# Varying a minibinder against a Prochlorococcus esterase

A site that mixes aromatic rings, aliphatic side chains and carboxylates poses a chemical problem: a binder must cover the nonpolar surface without leaving buried polar groups unpaired. The target here, a predicted esterase from Prochlorococcus, presented such a site, built largely from loops.

Target sequence: MGKELFSFNSEIASHRLILLHGWGADAEDLIPLGQILLKEMEKNIELISLRAPCLHPQGAGRQWYGLFPSNWVEAEQATQDLRIRLNKLASSKIPLEKTVLLGFSQGGAMALAAGASLPLAGLVGCSAYPHPGLRANNNSPPVFLSHGKLDEVVPVNQSKQLFNLFNQKTDLVELHLFDGAHEIPNELIKNIQIFLDKCIK

Starting binder, a helical protein of 86 residues: MLRNKREEALSKLFKLAYAAEELLGVDSEKLLEETKELLGNEEFFREVRRLHRQFLKAKGDEEAQKKVLRKFLRAVKKARREWEAQ

Backbone model:
Amino acid sequence: MGKELFSFNSEIASHRLILLHGWGADAEDLIPLGQILLKEMEKNIELISLRAPCLHPQGAGRQWYGLFPSNWVEAEQATQDLRIRLNKLASSKIPLEKTVLLGFSQGGAMALAAGASLPLAGLVGCSAYPHPGLRANNNSPPVFLSHGKLDEVVPVNQSKQLFNLFNQKTDLVELHLFDGAHEIPNELIKNIQIFLDKCIK
Amino acid sequence: MLRNKREEALSKLFKLAYAAEELLGVDSEKLLEETKELLGNEEFFREVRRLHRQFLKAKGDEEAQKKVLRKFLRAVKKARREWEAQ
């Protein structure tokens, strides 16, 4: 059983950014992005990257649940397990209210599915999609969504659907479309940092 | 960005494998099993990305799509043989 998570700045942090990687990737994948996002932040923020629980069928990398086809039964279990993991990480020093989730692709779908009902400071979904039955409510955290218009892996309409879903319940949702594919381009870094500043006070 | 390329490549590999099952009748699970030793093969995954793009461009032309999928099957066989010869 490999290392379950990576953590940086744990000793002095008052806030937390948690990263959820994509399908077939692993816990290390988004750490450089997280470090760049936090480099200019004034608050002391713990960076955590969670390793998805399941081995990818190709044997290198991880998945939150199976794809091709999407295993929605497994996805619901993974969502509940993630909520339990997040509650176990929470403390009086860094409660959920001082924690932001950021996920890419399948990790973005996980961030929104698990986080929409938790008292988190914010949710970032990059190239994400809605799980069946995903619901927002009036108390859902602020949401930042981004998507490449030319994404051949996850169609851009998925983030448009996510935007509409959250926007029906709260006015704290942003949608950032860019001329690109299945990626997080450098041009979004500042937009994400601005969003993080709003969430972490 | 680098991590986006790996997930994208794996997703394209799986899409091509299941398309090959649908259009050519191959066993996609057996095919994907044969690619497990190829995960570190940059040349193979560069070819997978190229073939996936060709497959998308051939949408609506089943014969063109089958031609792309046959190229994909040959690419798997070629990369597999080269790996086994080492």
């Amino acid at each position: 059983m490999g290392k379950e998570l990576f953590s940086f700045n744990s000793e002095i942090a008052s806030h937390r950014l948690i990263l959820l990687h994509g399908w077939g990737a692993d816990a290390e994948d988004l750490i450089p992005l997280g470090q760049i996002l936090l480099k200019e932040m004034e608050k002391n923020i713990e960076l955590i990257s969670l390793r998805a629980p399941c081995l990818h069928p190709q044997g290198a990398g991880r998945q939150w649940y199976g794809l091709f086809p999407s295993n929605w039964v497994e996805a619901e279990q993974a969502t509940q397990d993630l909520r339990i993991r997040l509650n176990k990480l929470a403390s009086s020093k860094i409660p959920l209210e001082k924690t932001v989730l950021l996920g890419f692709s399948q990790g973005g779908a996980m961030a929104l599915a698990a986080g929409a009902s938790l008292p988190l400071a914010g949710l970032v979904g990059c190239s994400a999609y809605p799980h069946p039955g995903l619901r927002a409510n009036n108390n859902s955290p602020p949401v930042f969504l981004s998507h490449g218009k030319l994404d051949e892996v996850v169609p851009v309409n998925q983030s448009k659907q996510l935007f509409n879903l959250f926007n029906q319940k709260t006015d704290l949702v942003e949608l950032h479309l860019f001329d690109g594919a299945h990626e997080i381009p450098n041009e979004l870094i500042k937009n994400i940092q601005i969003f993080l500043d709003k969430c972490i006070k | 960005m680098l991590r986006n390329k790996r997930e994208e490549a794996l997703s394209k590999l799986f899409k091509l494998a299941y398309a090959a099952e649908e259009l050519l009748g191959v066993d996609s699970e057996k095919l994907l099993e044969e690619t497990k030793e190829l995960l570190g093969n940059e040349e193979f995954f560069r070819e997978v990305r190229r073939l996936h793009r060709q497959f998308l461009k051939a949408k609506g032309d089943e014969e063109a799509q089958k031609k792309v999928l046959r190229k994909f099957l040959r690419a798997v066989k070629k990369a597999r043989r080269e790996w086994e010869a080492q």

All structures and effects on binding below are a prediction model's plausible estimates, and none was measured. Each candidate was made from and compared with the parent sequence, the best design up to that point. Mutations always refer to the binder.

## Lys12Arg/Phe14Met

Lys12Arg/Phe14Met, in the first helix, gave a poorer predicted binder. In the parent sequence, Lys12 formed a salt bridge with target Glu152, and Phe14 lay against target Trp23, His56, Pro57, Gln58 and Phe68. The candidate could not be placed reliably. Flexible methionine may have replaced the flat ring poorly, but the two mutations were not separated.

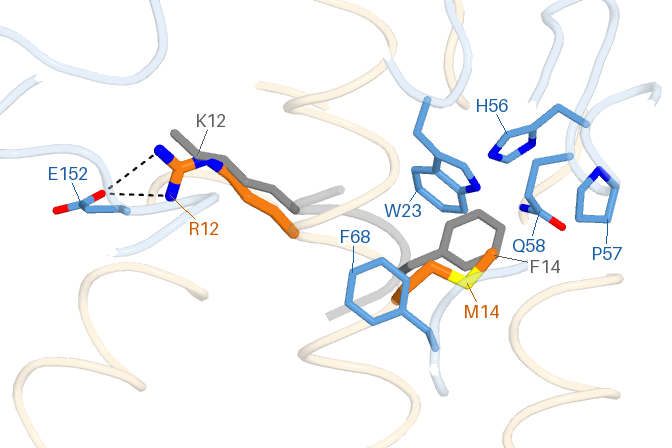
Lys12Arg/Phe14Met near target Trp23, Phe68 and Glu152, with old side chains gray, new ones orange and target residues blue. Each close-up shows one of several predicted models, with close polar atoms joined by dashes; the text follows the consensus of the predictions, so the two can differ.

## Glu7Tyr

Glu7Tyr, in the same helix, was predicted to be deleterious. The glutamate had touched target Gly22 and Trp23 and hydrogen-bonded to target Ser105. No dependable binding mode emerged with tyrosine, perhaps because its ring was too bulky for this spot.

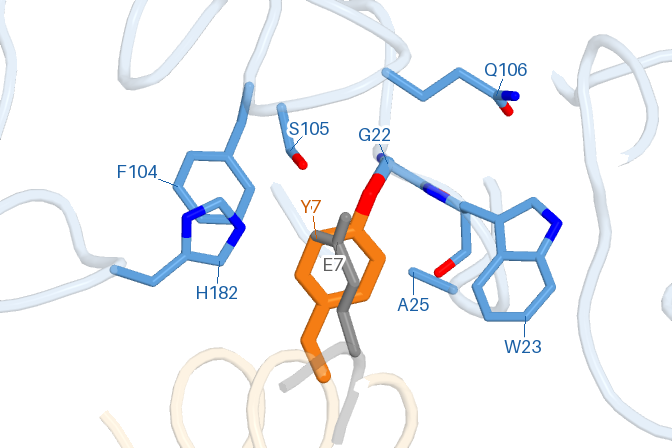
Glu7Tyr beside target Gly22, Trp23, Ser105 and His182.

## Met1Gly/Ser28Gln

Met1Gly/Ser28Gln was far superior by the score and became the parent sequence. In the N-terminal loop, Met1 had only grazed the target, whereas the Gly1 backbone hydrogen-bonded to target Asn186. In the second helix, Ser28 had lacked a steady partner, while the longer Gln28 hydrogen-bonded to the backbone of target Phe68. Either mutation, or both, could have supplied the gain.

Nearby, binder Asn4 traded contact with target Phe104 for a hydrogen bond to target Asp29. Binder Glu7 shifted from target Trp23 to Phe104, and binder Glu8 reached target His182.

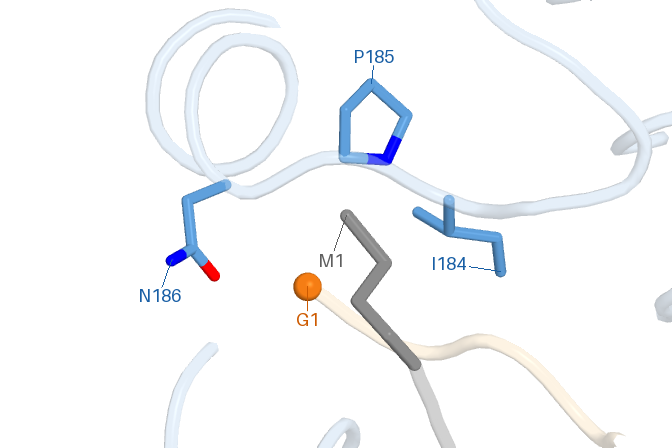
Met1Gly beside target Ile184, Pro185 and Asn186.

## Leu2Ala/Phe14Gln

Leu2Ala/Phe14Gln made a much poorer predicted binder. Leu2, in the N-terminal loop, had nestled against target Leu30, Phe104 and Ile184, while Phe14 occupied the patch around target Trp23 and Phe68. The new arrangement was uncertain. Shrinking one hydrophobic side chain and making another polar plausibly removed useful burial.

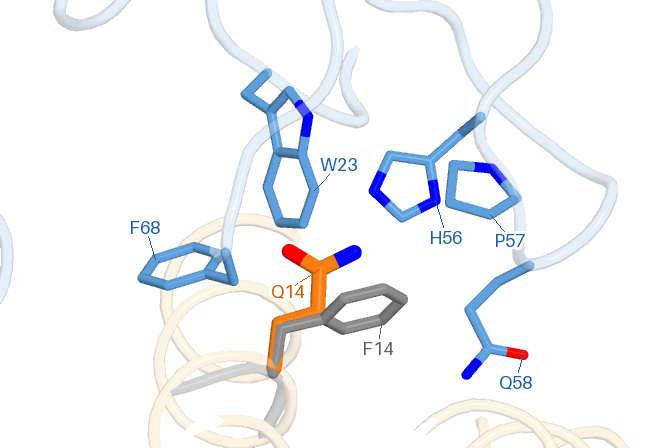
Phe14Gln among target Trp23, His56, Pro57, Gln58 and Phe68.

## Arg3Gln/Lys12Ala

Arg3Gln/Lys12Ala was inferior by the score. Loop residue Arg3 had rested against target Glu183, and Lys12 had paired with target Glu152. Neither replacement kept a steady contact, and binder Glu7 lost its packing against target Gly22 and Phe104. Removing positive charges beside acidic residues probably cost more than was recovered by binder Ser11 and Arg53 touching target Val153 and Glu152, respectively.

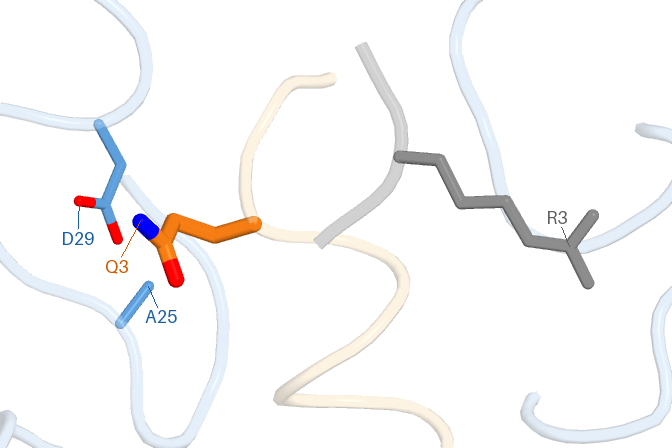
Arg3Gln with target Ala25 and Asp29.

## Arg6Tyr

Arg6Tyr, in the first helix, was predicted to be strongly deleterious. Arginine had lain against target Ala60 and hydrogen-bonded to its backbone. Tyrosine found no lasting partner, and binder Glu8 lost touch with target His182. This suggested that a long, flexible hydrogen-bond donor reached the target backbone more readily than a rigid ring.

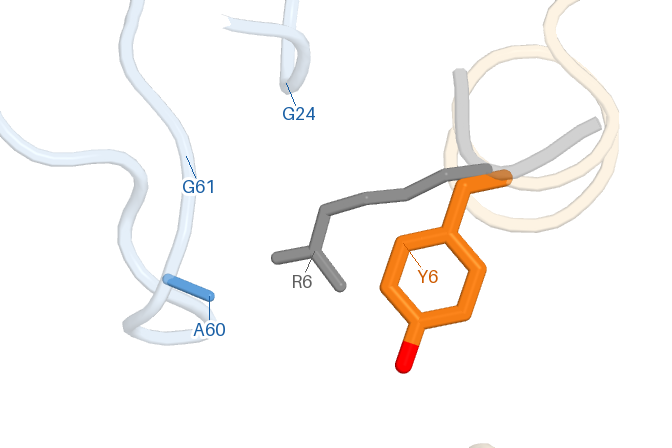
Arg6Tyr near target Gly24, Ala60 and Gly61.

## Arg3Lys/Glu8Gly/Tyr18Phe

The candidate Arg3Lys/Glu8Gly/Tyr18Phe was far inferior by the score. Arg3 had contacted target Glu183, Glu8 target Val153 and His182, and Tyr18 target Phe68 and Pro69. The new complex was too uncertain to interpret. Glycine removes a side chain and tends to destabilize helices, making it a suspect, although the two conservative changes could also have mattered.

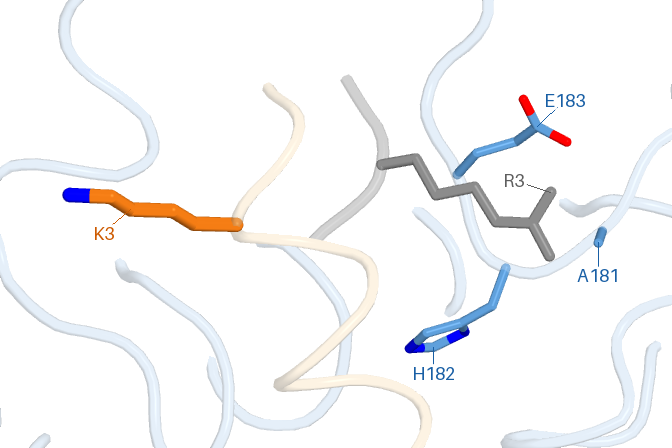
Arg3Lys beside target Ala181, His182 and Glu183.

## Arg3Pro/Glu8Arg/Lys12Thr

Arg3Pro/Glu8Arg/Lys12Thr yielded a much poorer predicted binder, with no trustworthy placement. Proline restricted the loop backbone near target Glu183, arginine reversed the charge facing target Val153 and His182, and threonine could not form the salt bridge to target Glu152. Any of these might have contributed.

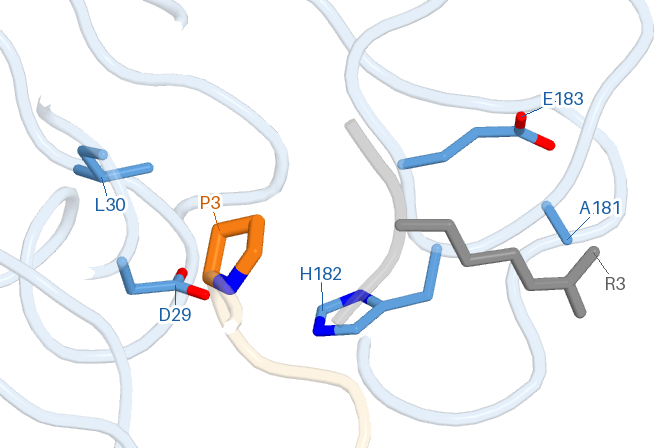
Arg3Pro with target Asp29, Leu30, His182 and Glu183.

## Lys12Leu/Leu32Glu/Lys36Met

Lys12Leu/Leu32Glu/Lys36Met was predicted to be highly deleterious. In the second helix, Leu32 had brushed target Gln58, while Lys36 leaned on that residue and hydrogen-bonded to the backbone of target Pro57. The candidate's contacts remained unresolved. Losing the two lysine amino groups, including the partner of target Glu152, offered one possible explanation.

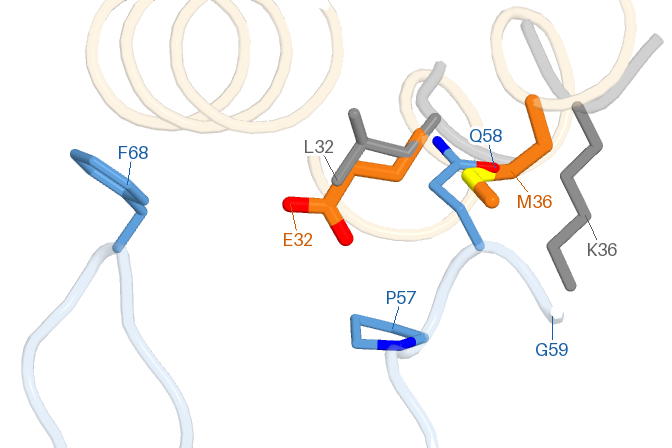
Leu32Glu/Lys36Met near target Pro57, Gln58, Gly59 and Phe68.

## Leu2Phe

Leu2Phe gave a better predicted binder and was carried forward. Phenylalanine preserved leucine's contacts with target Leu30, Phe104 and Ile184, including a backbone-to-backbone hydrogen bond with Ile184, and also reached target Asp29. The larger ring probably filled this mostly hydrophobic patch more completely.

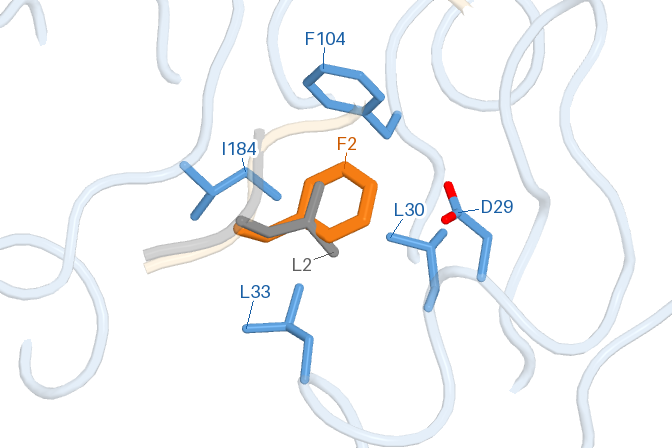
Leu2Phe among target Asp29, Leu30, Phe104 and Ile184.

## Phe2Val

Phe2Val was far inferior by the score. Valine retained the backbone hydrogen bond and touched target Leu30, Leu33 and Ile184, but no longer reached target Asp29 or Phe104. A new contact between binder Leu39 and target Gln58 did not compensate. Hydrophobicity alone thus seemed insufficient at position 2, where size apparently mattered too.

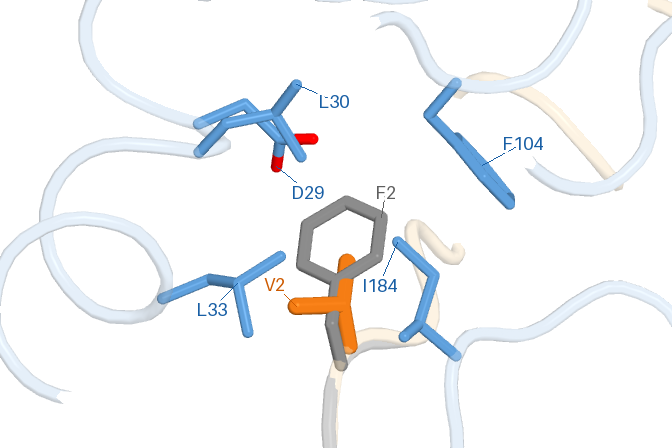
Phe2Val among target Leu30, Leu33, Phe104 and Ile184.

## Tyr18Arg

Tyr18Arg, in the first helix, produced a poorer predicted binder. Both side chains touched target Phe68 and Pro69. Binder Lys15 gained hydrogen bonds to the backbones of target Glu152 and Val153, while binder Leu10 lost target His56 and Gln58. These mixed changes did not clearly explain the result, though a ring may suit the nonpolar patch better than a charge.

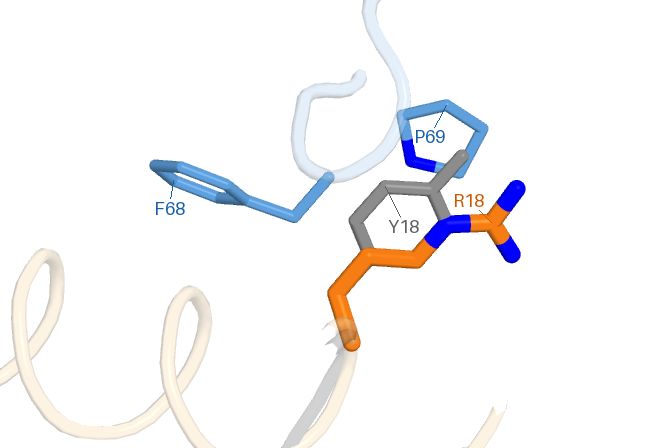
Tyr18Arg beside target Phe68 and Pro69.

## Leu10Tyr/Leu56Gly

Leu10Tyr/Leu56Gly was predicted to be roughly neutral, and the parent sequence was retained. In the first helix, Tyr10 kept contact with target His56 and Gln58, added Trp23 and Gly24, and hydrogen-bonded to the backbone of target Ala60. However, binder Arg6 lost its own bond to that backbone, and position 56, in the third helix, lost target Glu152. Gains and losses may have cancelled.

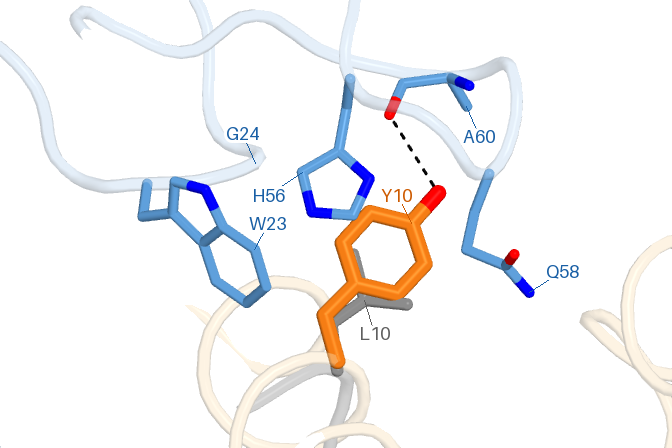
Leu10Tyr among target Trp23, Gly24, His56, Gln58 and Ala60.

## Gly1Leu/Leu10Phe/Phe14Leu

Gly1Leu/Leu10Phe/Phe14Leu was a far poorer predicted binder. Gly1 had bonded to target Asn186, while Leu10 and Phe14 shared the surface around target His56 and Gln58. With no reliable complex to inspect, crowding at positions 1 or 10 and loss of the ring at 14 all remained possible causes.

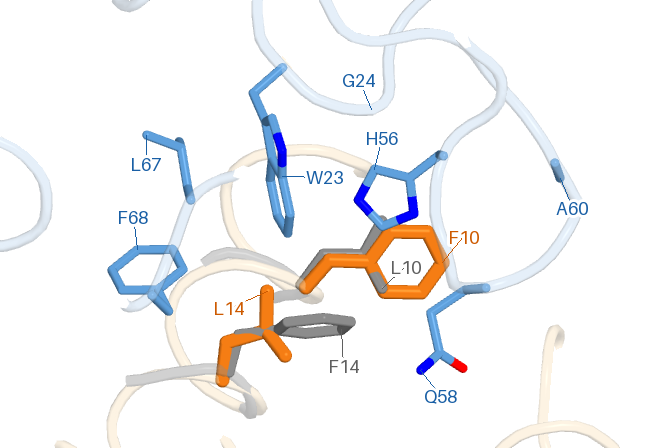
Leu10Phe/Phe14Leu near target Trp23, His56, Gln58 and Phe68.

## Glu7Ala/Ala9Asn/Lys15Arg

Glu7Ala/Ala9Asn/Lys15Arg, all in the first helix, was predicted to be beneficial and was kept. Glu7 had touched target Gly22 and Phe104 and hydrogen-bonded to target Ser105 and His182, whereas Ala7 merely skimmed target Trp23. Position 9 had no steady contact before or after. Arg15 stayed against target Phe68 and added hydrogen bonds to the backbones of target Glu152 and Val153.

Elsewhere, binder Leu39 gained target Gln58, while binder Arg6 and Leu10 lost target Ala60 and His56, respectively. Arginine's bonds, or relief from burying a carboxylate, might explain the improvement, but no mutation was tested alone.

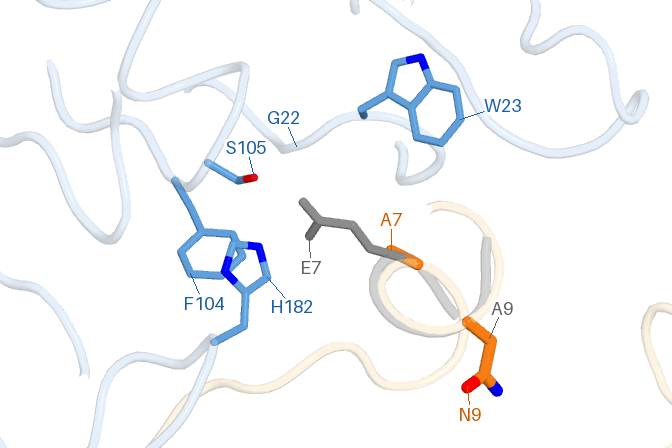
Glu7Ala/Ala9Asn with target Gly22, Trp23, Phe104, Ser105 and His182.

## The resulting design

The best design carried Met1Gly/Leu2Phe/Glu7Ala/Ala9Asn/Lys15Arg/Ser28Gln. It was a far better predicted binder than the start, with a confidently modelled interface.

Final sequence: GFRNKRAENLSKLFRLAYAAEELLGVDQEKLLEETKELLGNEEFFREVRRLHRQFLKAKGDEEAQKKVLRKFLRAVKKARREWEAQ

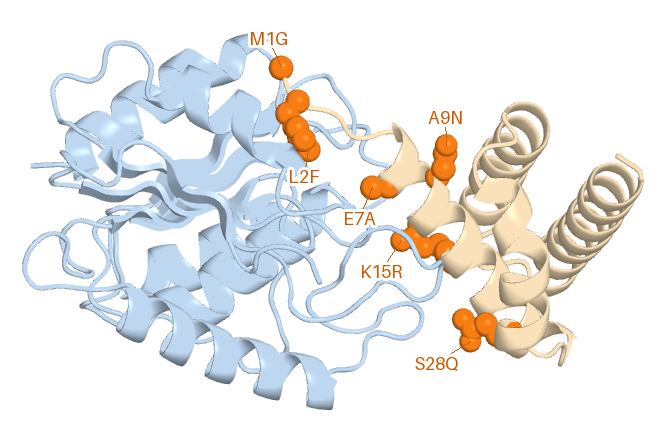
The whole final complex, with the target pale blue, the binder pale orange and side chains that differ from the start as orange spheres.

## What this target wanted from a binder

The predictions favored a large hydrophobic side chain at binder position 2, against target Leu30, Phe104 and Ile184, where phenylalanine outranked leucine and valine. Single mutations also supported Arg6, which in the final model bonded to the backbone of target Gly24, and Tyr18 against target Phe68 and Pro69.

Evidence from combined mutations was less direct. It favored aromatic Phe14 by target Trp23 and His56, positive Arg3 and Lys12 opposite target Glu183 and Glu152, and Glu8 beside target His182. The preferred combinations also had small residues at positions 1 and 7, and long donors at 15 and 28 that reached the target backbone.

The predictions argued against valine at position 2, tyrosine at 6 or 7 and arginine at 18. More tentatively, they discouraged removing the ring at 14 or the positive charges facing the target's glutamates.